Biochemist: The target is a RES domain-containing protein from Chloroflexota, and the site mixes arginines with exposed tryptophan and methionines. How does a 92-residue minibinder cover those greasy patches while accommodating the charges beside them?

The target sequence is: MAIHAGSDARVRATGRSHSRWSSAGGPQPHRCTWRGSLRVDRGSRRLREALDRLERTTLETVVYRHTAPTYPPLSGDGARRKGGRWDPPDSFPVAYTALDVATVDRELDRTARRAGMTSAMMGPRRLATIRVRLSRVLDLTNADVRAALDVTEADLTGEDPAVPQAIGETAHHLGYEAILAPSATGTGQALAIFLDNRAADSVLEVAEVQEGYVPGTGSP

The starting binder is: MSSRYAPISPADRRKIFAFADEVLAGVDGLTAEQIIEKFKELGDLLDEGGQDELFDQAEATVDIIEGYPPAPASLAVELFRHFASNIREALR

Structural biologist: The structures and binding effects here all come from models, so experiments could disagree. Every substitution is in the binder, and the residues it contacts are the target's.

Biochemist: Take Asp52 to Phe, in helix 3, where the aspartate only grazes target Arg20. True or false: this variant is predicted to outperform the starting design.

Structural biologist: False, they would roughly tie. The binder repositions and Phe52 rests against target Arg16, apparently too little gain to matter.

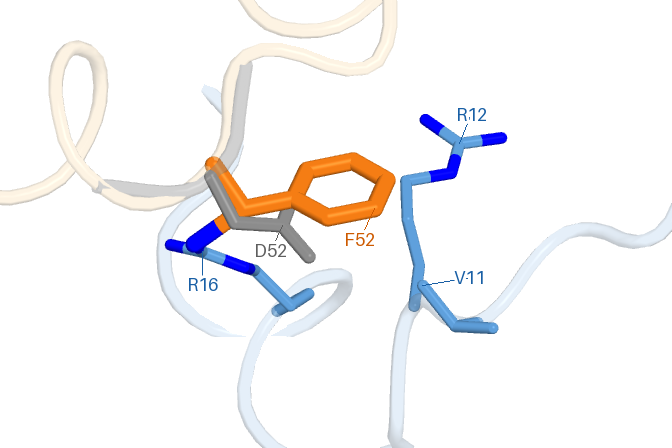
Asp52 to Phe near target Val11, Arg12 and Arg16, with the old side chain gray, the new one orange and target residues blue. In every panel, a dashed line is a polar contact in that particular model; the text goes by what most predictions agree on, which may be fewer bonds.

Biochemist: What is the expected affinity change for Asp52 to Glu, which lengthens that same acid?

Structural biologist: None to speak of. Glu52 finds no lasting partner, though binder Asp44 meets target Ser19 as the binder shifts. Position 52 seems peripheral.

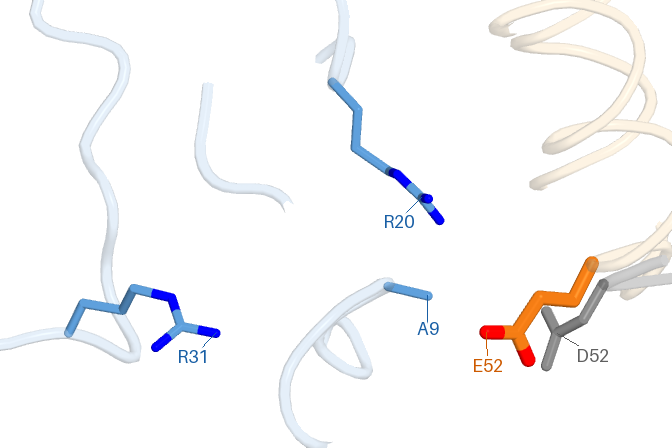
Asp52 to Glu, with target Ala9, Arg20 and Arg31.

Biochemist: Leu75, in helix 4, brushes target Met121. Is the binder improved by Leu75 to Glu?

Structural biologist: It appears not; predicted binding hardly changes. Glu75 makes no stable contact, and binder Tyr68 swaps partners as the complex adjusts. The leucine probably contributes little, and the starting design remains the running best.

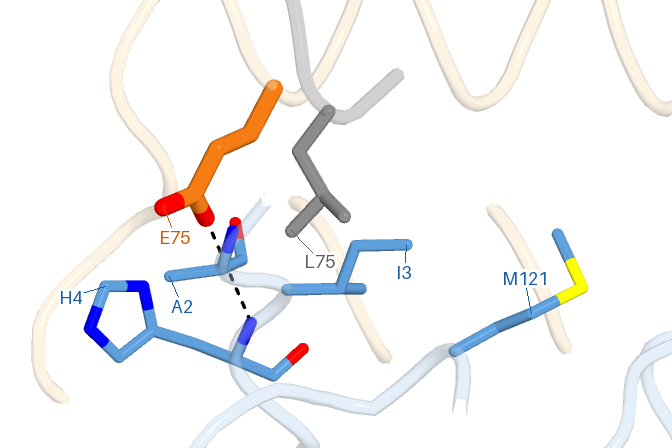
Leu75 to Glu, with target Ala2, Ile3, His4 and Met121.

Biochemist: Lys40, in helix 2, lies against target Trp21, with a backbone hydrogen bond. His82, in helix 4, hydrogen-bonds to the Gly116 backbone and contacts Met117 and Met121. Is the predicted effect of Lys40 to Met with His82 to Ile positive, negative or null?

Structural biologist: Negative, and the binder cannot be placed reliably. Isoleucine cannot supply histidine's hydrogen bond, but either substitution could be responsible.

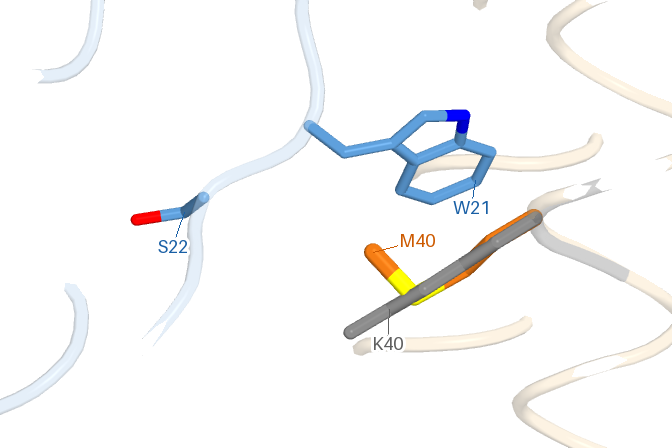
Lys40 to Met, overlaid on the earlier pose, with target Trp21 and Ser22.

Biochemist: Gln57, in helix 3, sits against target Ala115 and Gly116. True or false: Gln57 to Leu would beat the running best in the predictions.

Structural biologist: False, it would underperform. No trustworthy arrangement emerges, so I can only suggest that a polar amide suits this stretch of target backbone better than hydrocarbon does.

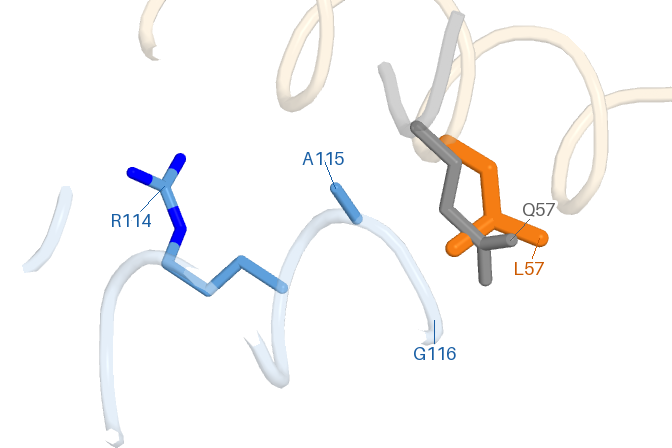
Gln57 to Leu, with target Arg114, Ala115 and Gly116.

Biochemist: Thr61, in helix 3, skims target Ala115 and Met117. Tyr68, in the following loop, contacts target Ala68 and hydrogen-bonds to the Met122 backbone. What affinity change is expected for Thr61 to Val with Tyr68 to Asp?

Structural biologist: An increase, and both carry forward. The binder resettles with Val61 against Ala115, plausibly helped by trading a hydroxyl for a methyl. Asp68 meets target Tyr71 and hydrogen-bonds to the Gly78 backbone, despite the like charge of Asp77 nearby. Neither substitution can take the credit alone.

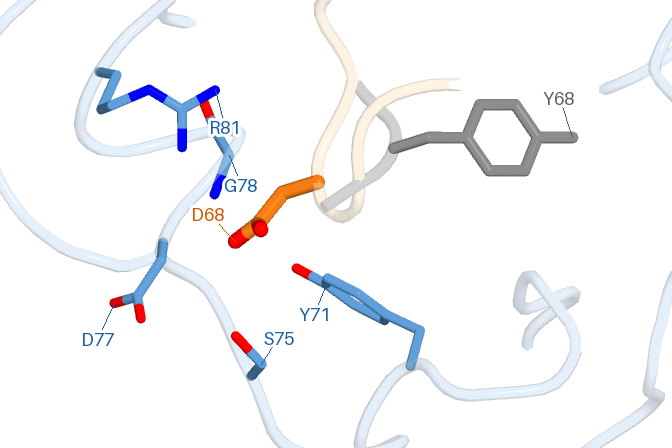
Tyr68 to Asp, with target Tyr71, Asp77, Gly78 and Arg81.

Biochemist: Phe55, in helix 3, leans on target Arg20 and Trp21. Does Phe55 to His improve the binder?

Structural biologist: It appears not; the prediction is about level. His55 keeps only a glancing contact with Trp21, so the contacts don't explain why it costs so little.

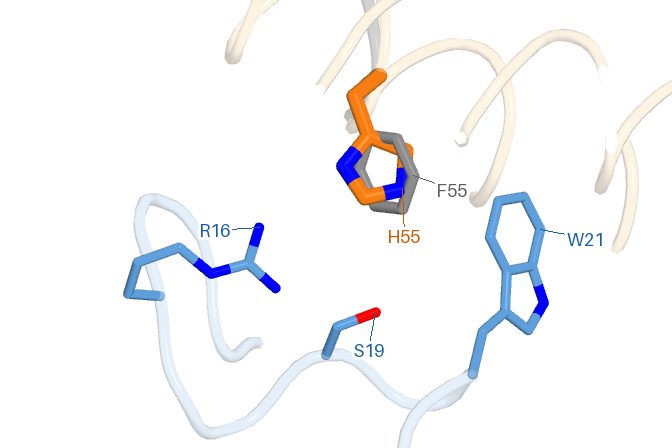
Phe55 to His, with target Arg16, Ser19 and Trp21.

Biochemist: Asp47, in helix 2, forms a salt bridge with target Arg20. Is the computed effect of Asp47 to Tyr positive, negative or null?

Structural biologist: Essentially null. The binder moves, Tyr47 has no consistent partner, and binder Phe55 also leaves Arg20. That bridge looks dispensable, perhaps because water competes well for exposed charges.

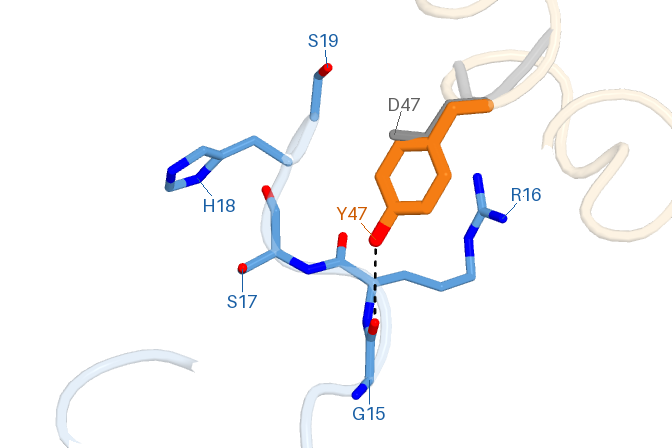
Asp47 to Tyr, with target Arg16, Ser17, His18 and Ser19.

Biochemist: Leu79, in helix 4, touches target Met117. True or false: Leu79 to Trp is predicted to outperform the running best.

Structural biologist: True, by a wide margin, and it carries forward. Trp79 keeps Met117, reaches Met122 and hydrogen-bonds to the Met121 backbone. The indole probably suits this patch because it offers flexible methionines a broad face and also carries an NH donor.

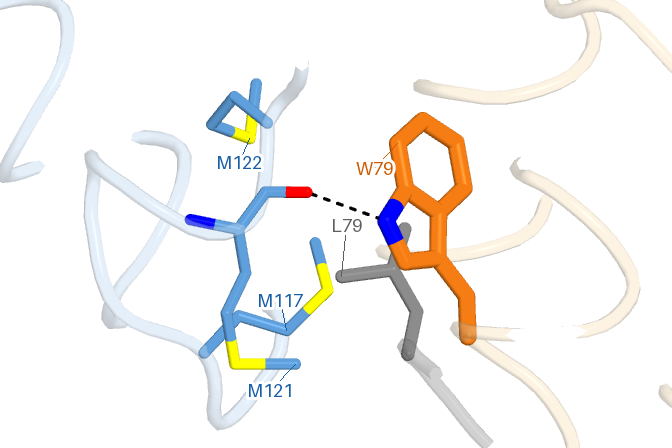
Leu79 to Trp, with target Met117, Met121 and Met122.

Biochemist: Asp47 still pairs with target Arg20, and loop residue Pro69 rests against target Ala68 and Tyr71. What is the expected affinity change for Asp47 to Gly with Pro69 to Arg?

Structural biologist: A decrease. Gly47 loses the bridge, Arg69 lands against target Arg81, and binder Asp68 slips off Tyr71. Since tyrosine is tolerated at 47, I suspect repulsion between the arginines, although glycine could also loosen helix 2.

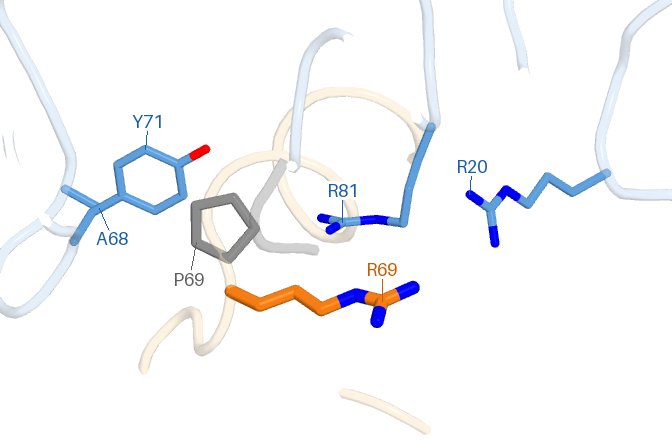
Pro69 to Arg, with target Ala68, Tyr71 and Arg81.

Biochemist: Asp56, in helix 3, forms salt bridges with target Arg10 and Arg20. Asn86, in helix 4, hydrogen-bonds to the Gly116 backbone. Is the binder improved by Asp56 to Trp with Asn86 to Tyr?

Structural biologist: It appears not; modelled binding worsens. The binder shifts, with Trp56 against target Gln28 and Tyr86 merely touching Gly116. Those contacts seem a poor exchange for the polar bonds, though the two losses cannot be separated.

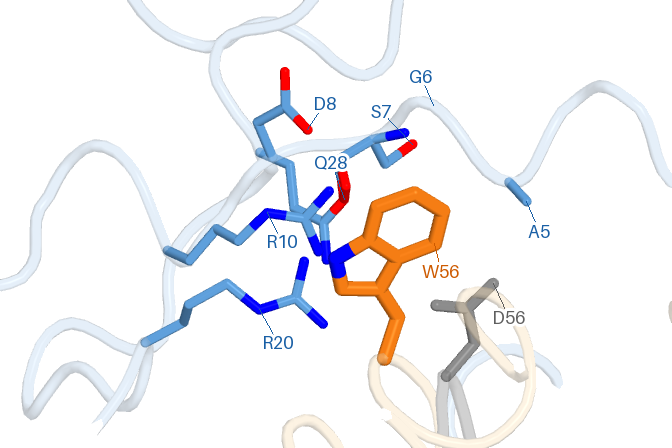
Asp56 to Trp, with target Asp8, Arg10, Arg20 and Gln28.

Biochemist: Gly67, at the end of helix 3, only just reaches target Arg81 and Lys82. Is the predicted effect of Gly67 to Tyr positive, negative or null?

Structural biologist: Positive, giving a new running best. Tyr67 nestles among target Ala2, Gly78, Ala79 and Lys82, hydrogen-bonds to the Ala79 backbone, and bonds through its own backbone to Arg81. It likely fills space that glycine leaves empty. The shifted binder also gains salt bridges from its Glu59 and Asp63 to target Arg10.

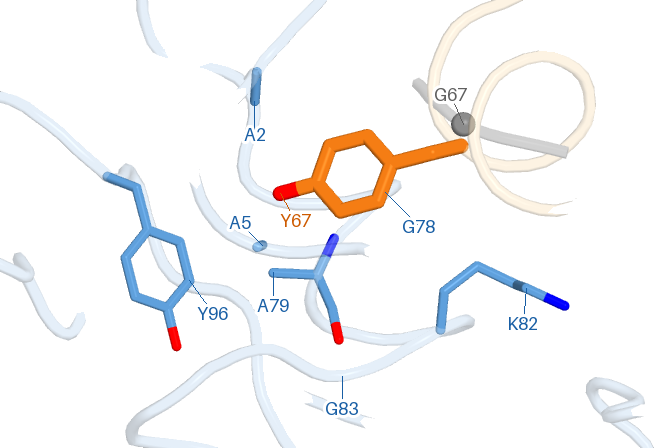
Gly67 to Tyr, with target Ala2, Gly78, Ala79 and Lys82.

Biochemist: With Tyr67 in that niche and Lys40 against target Trp21, consider Lys40 to Tyr with Tyr67 to Ile. True or false: the variant is predicted to outperform the running best.

Structural biologist: False, it would fall behind. Tyr40 contacts target His18 and Trp21, but Ile67 holds on to nothing, and binder Glu59 loses Arg10. Isoleucine's shorter reach and missing hydroxyl are the likelier cause, though Tyr40 may contribute.

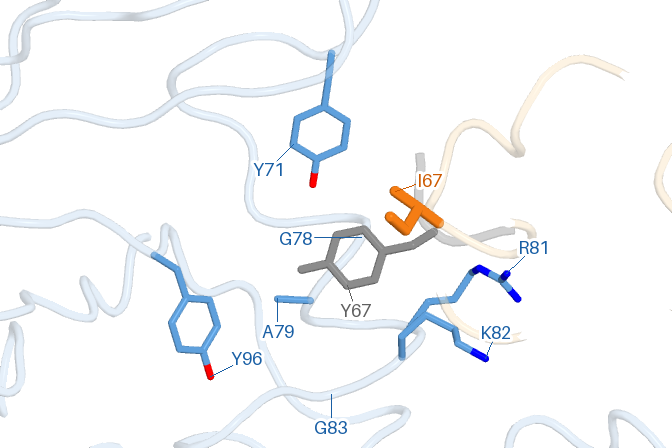
Tyr67 to Ile, with target Gly78, Ala79, Arg81 and Lys82.

Biochemist: Phe39, in helix 2, has only marginal contact with target Trp21. What affinity change is expected for Phe39 to Val?

Structural biologist: A decrease. Val39 stays clear of the target, and the binder shifts, separating its Glu59 from Arg10 and its Tyr67 from Ala2. So faint a direct contact hardly explains this; the phenylalanine may support the binder's own core.

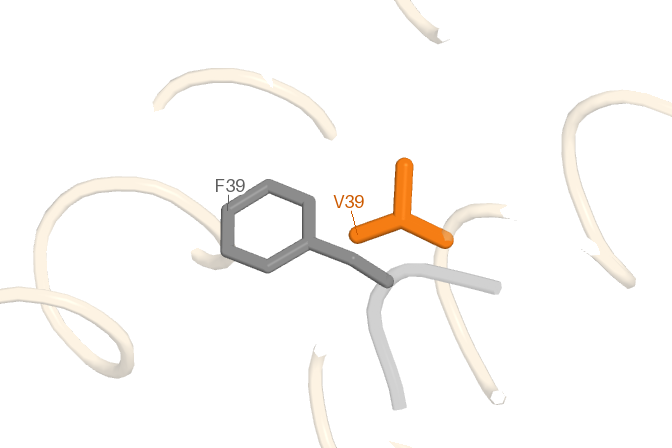
Phe39 to Val, with no target residue near enough to draw.

Biochemist: Asp68 now hydrogen-bonds to the backbone of target Met1, Ala2 and Ala68, and touches Tyr71. Does Asp68 to Met improve the binder?

Structural biologist: It appears not; predicted binding is far worse. Met68 only skims target Ala68, Met122 and Arg125, and binder Glu59 and Asp63 both lose Arg10. The compact carboxylate probably anchors the loop through backbone hydrogen bonds that methionine cannot replace.

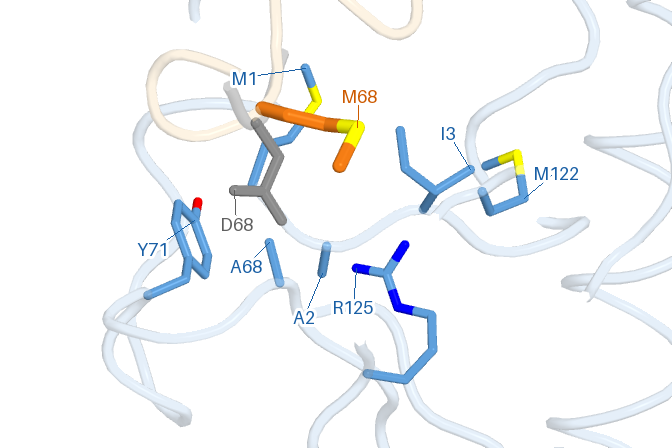
Asp68 to Met, with target Met1, Ala2, Ala68, Tyr71, Met122 and Arg125.

Biochemist: Gln57 still lies against target Ala115 and Gly116, while His82 bonds to the Gly116 backbone and touches Met121. Is the computed effect of Gln57 to Phe with His82 to Ile positive, negative or null?

Structural biologist: Strongly negative, with no dependable binding geometry. Both substitutions put hydrocarbon near Gly116, which may leave its backbone without polar partners. That fits the Leu57 result, but Ile82 is never tested alone.

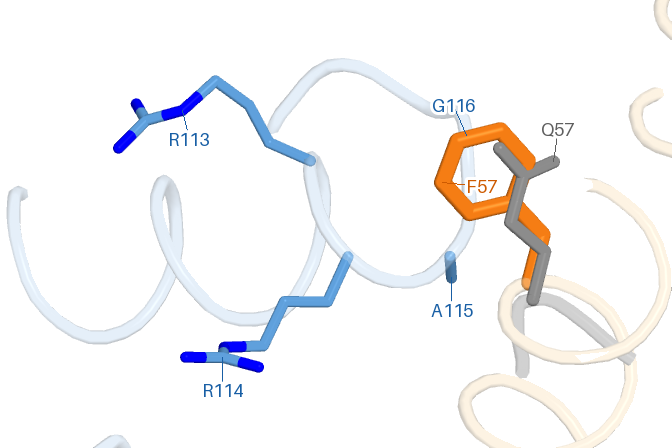
Gln57 to Phe, with target Arg113, Arg114, Ala115 and Gly116.

Biochemist: In helix 3, Asp56 now pairs with target Arg12, and Ala60 touches Ala115. True or false: Asp56 to Ala with Ala60 to Gln is predicted to beat the running best.

Structural biologist: False, it would underperform. Gln60 gains a hydrogen bond to target Arg114, but Ala56 cannot pair with Arg12, and the binder's bridges to Arg10 vanish as it moves. Losing the acid or crowding position 60 could each be the cause.

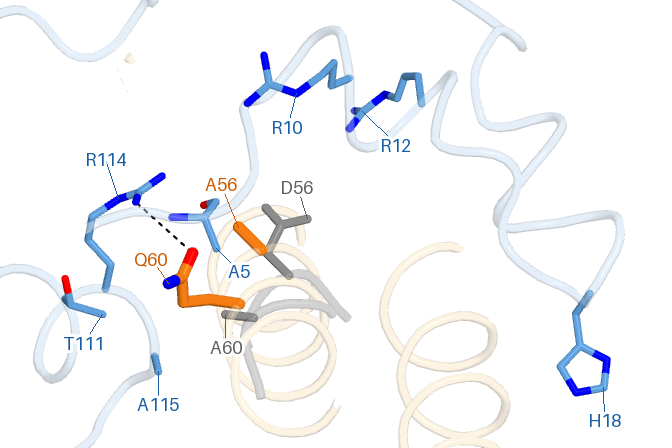
Ala60 to Gln and Asp56 to Ala, with target Arg10, Arg12, Arg114 and Ala115.

Biochemist: Val61 sits against target Ala115. What is the expected affinity change for Val61 to Ala?

Structural biologist: A decrease. Ala61 scarcely reaches Ala115, and binder Asp68 loses its bond to the target Ala68 backbone. Valine's extra bulk probably keeps helix 3 seated.

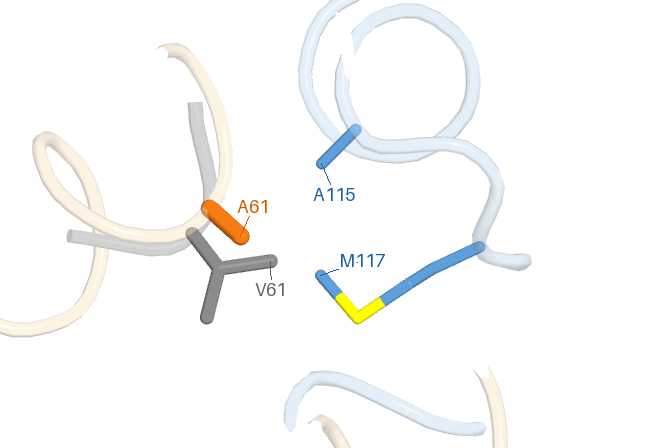
Val61 to Ala, with target Ala115 and Met117.

Biochemist: Which design comes out best overall?

Structural biologist: The one combining Thr61 to Val, Tyr68 to Asp, Leu79 to Trp and Gly67 to Tyr. It is predicted to bind far better than the start, with a confidently modelled interface.

Its sequence is: MSSRYAPISPADRRKIFAFADEVLAGVDGLTAEQIIEKFKELGDLLDEGGQDELFDQAEAVVDIIEYDPPAPASLAVEWFRHFASNIREALR

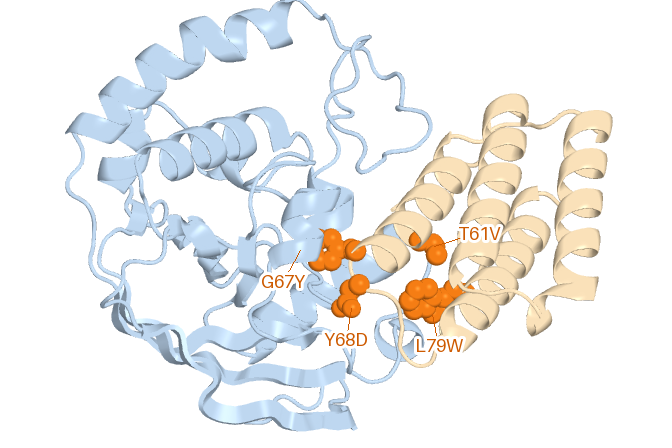
The final complex, with the target pale blue, the binder pale orange and side chains that differ from the start as orange spheres.

Biochemist: So what does this target want from a binder?

Structural biologist: The predictions favor aromatics that both fill space and hydrogen-bond to target backbone: binder Trp79 at the methionine patch and Tyr67 beside Gly78 and Ala79. They favor a short acid at 68 and valine at 61, against target Ala115. Less certainly, they support keeping binder Gln57, His82 and Asn86 polar around target Gly116, and acids at 56, 59 and 63 facing Arg12 and Arg10. Target Trp21 stays covered by binder Lys40, Phe55, Glu59 and Val62, while positions 47, 52, 55 and 75 tolerate the single substitutions tried.

They disfavor hydrophobic replacements at 57, methionine at 68, shrinking Phe39 or Val61, and probably isoleucine at 67 or a positive charge at 69, beside target Arg81.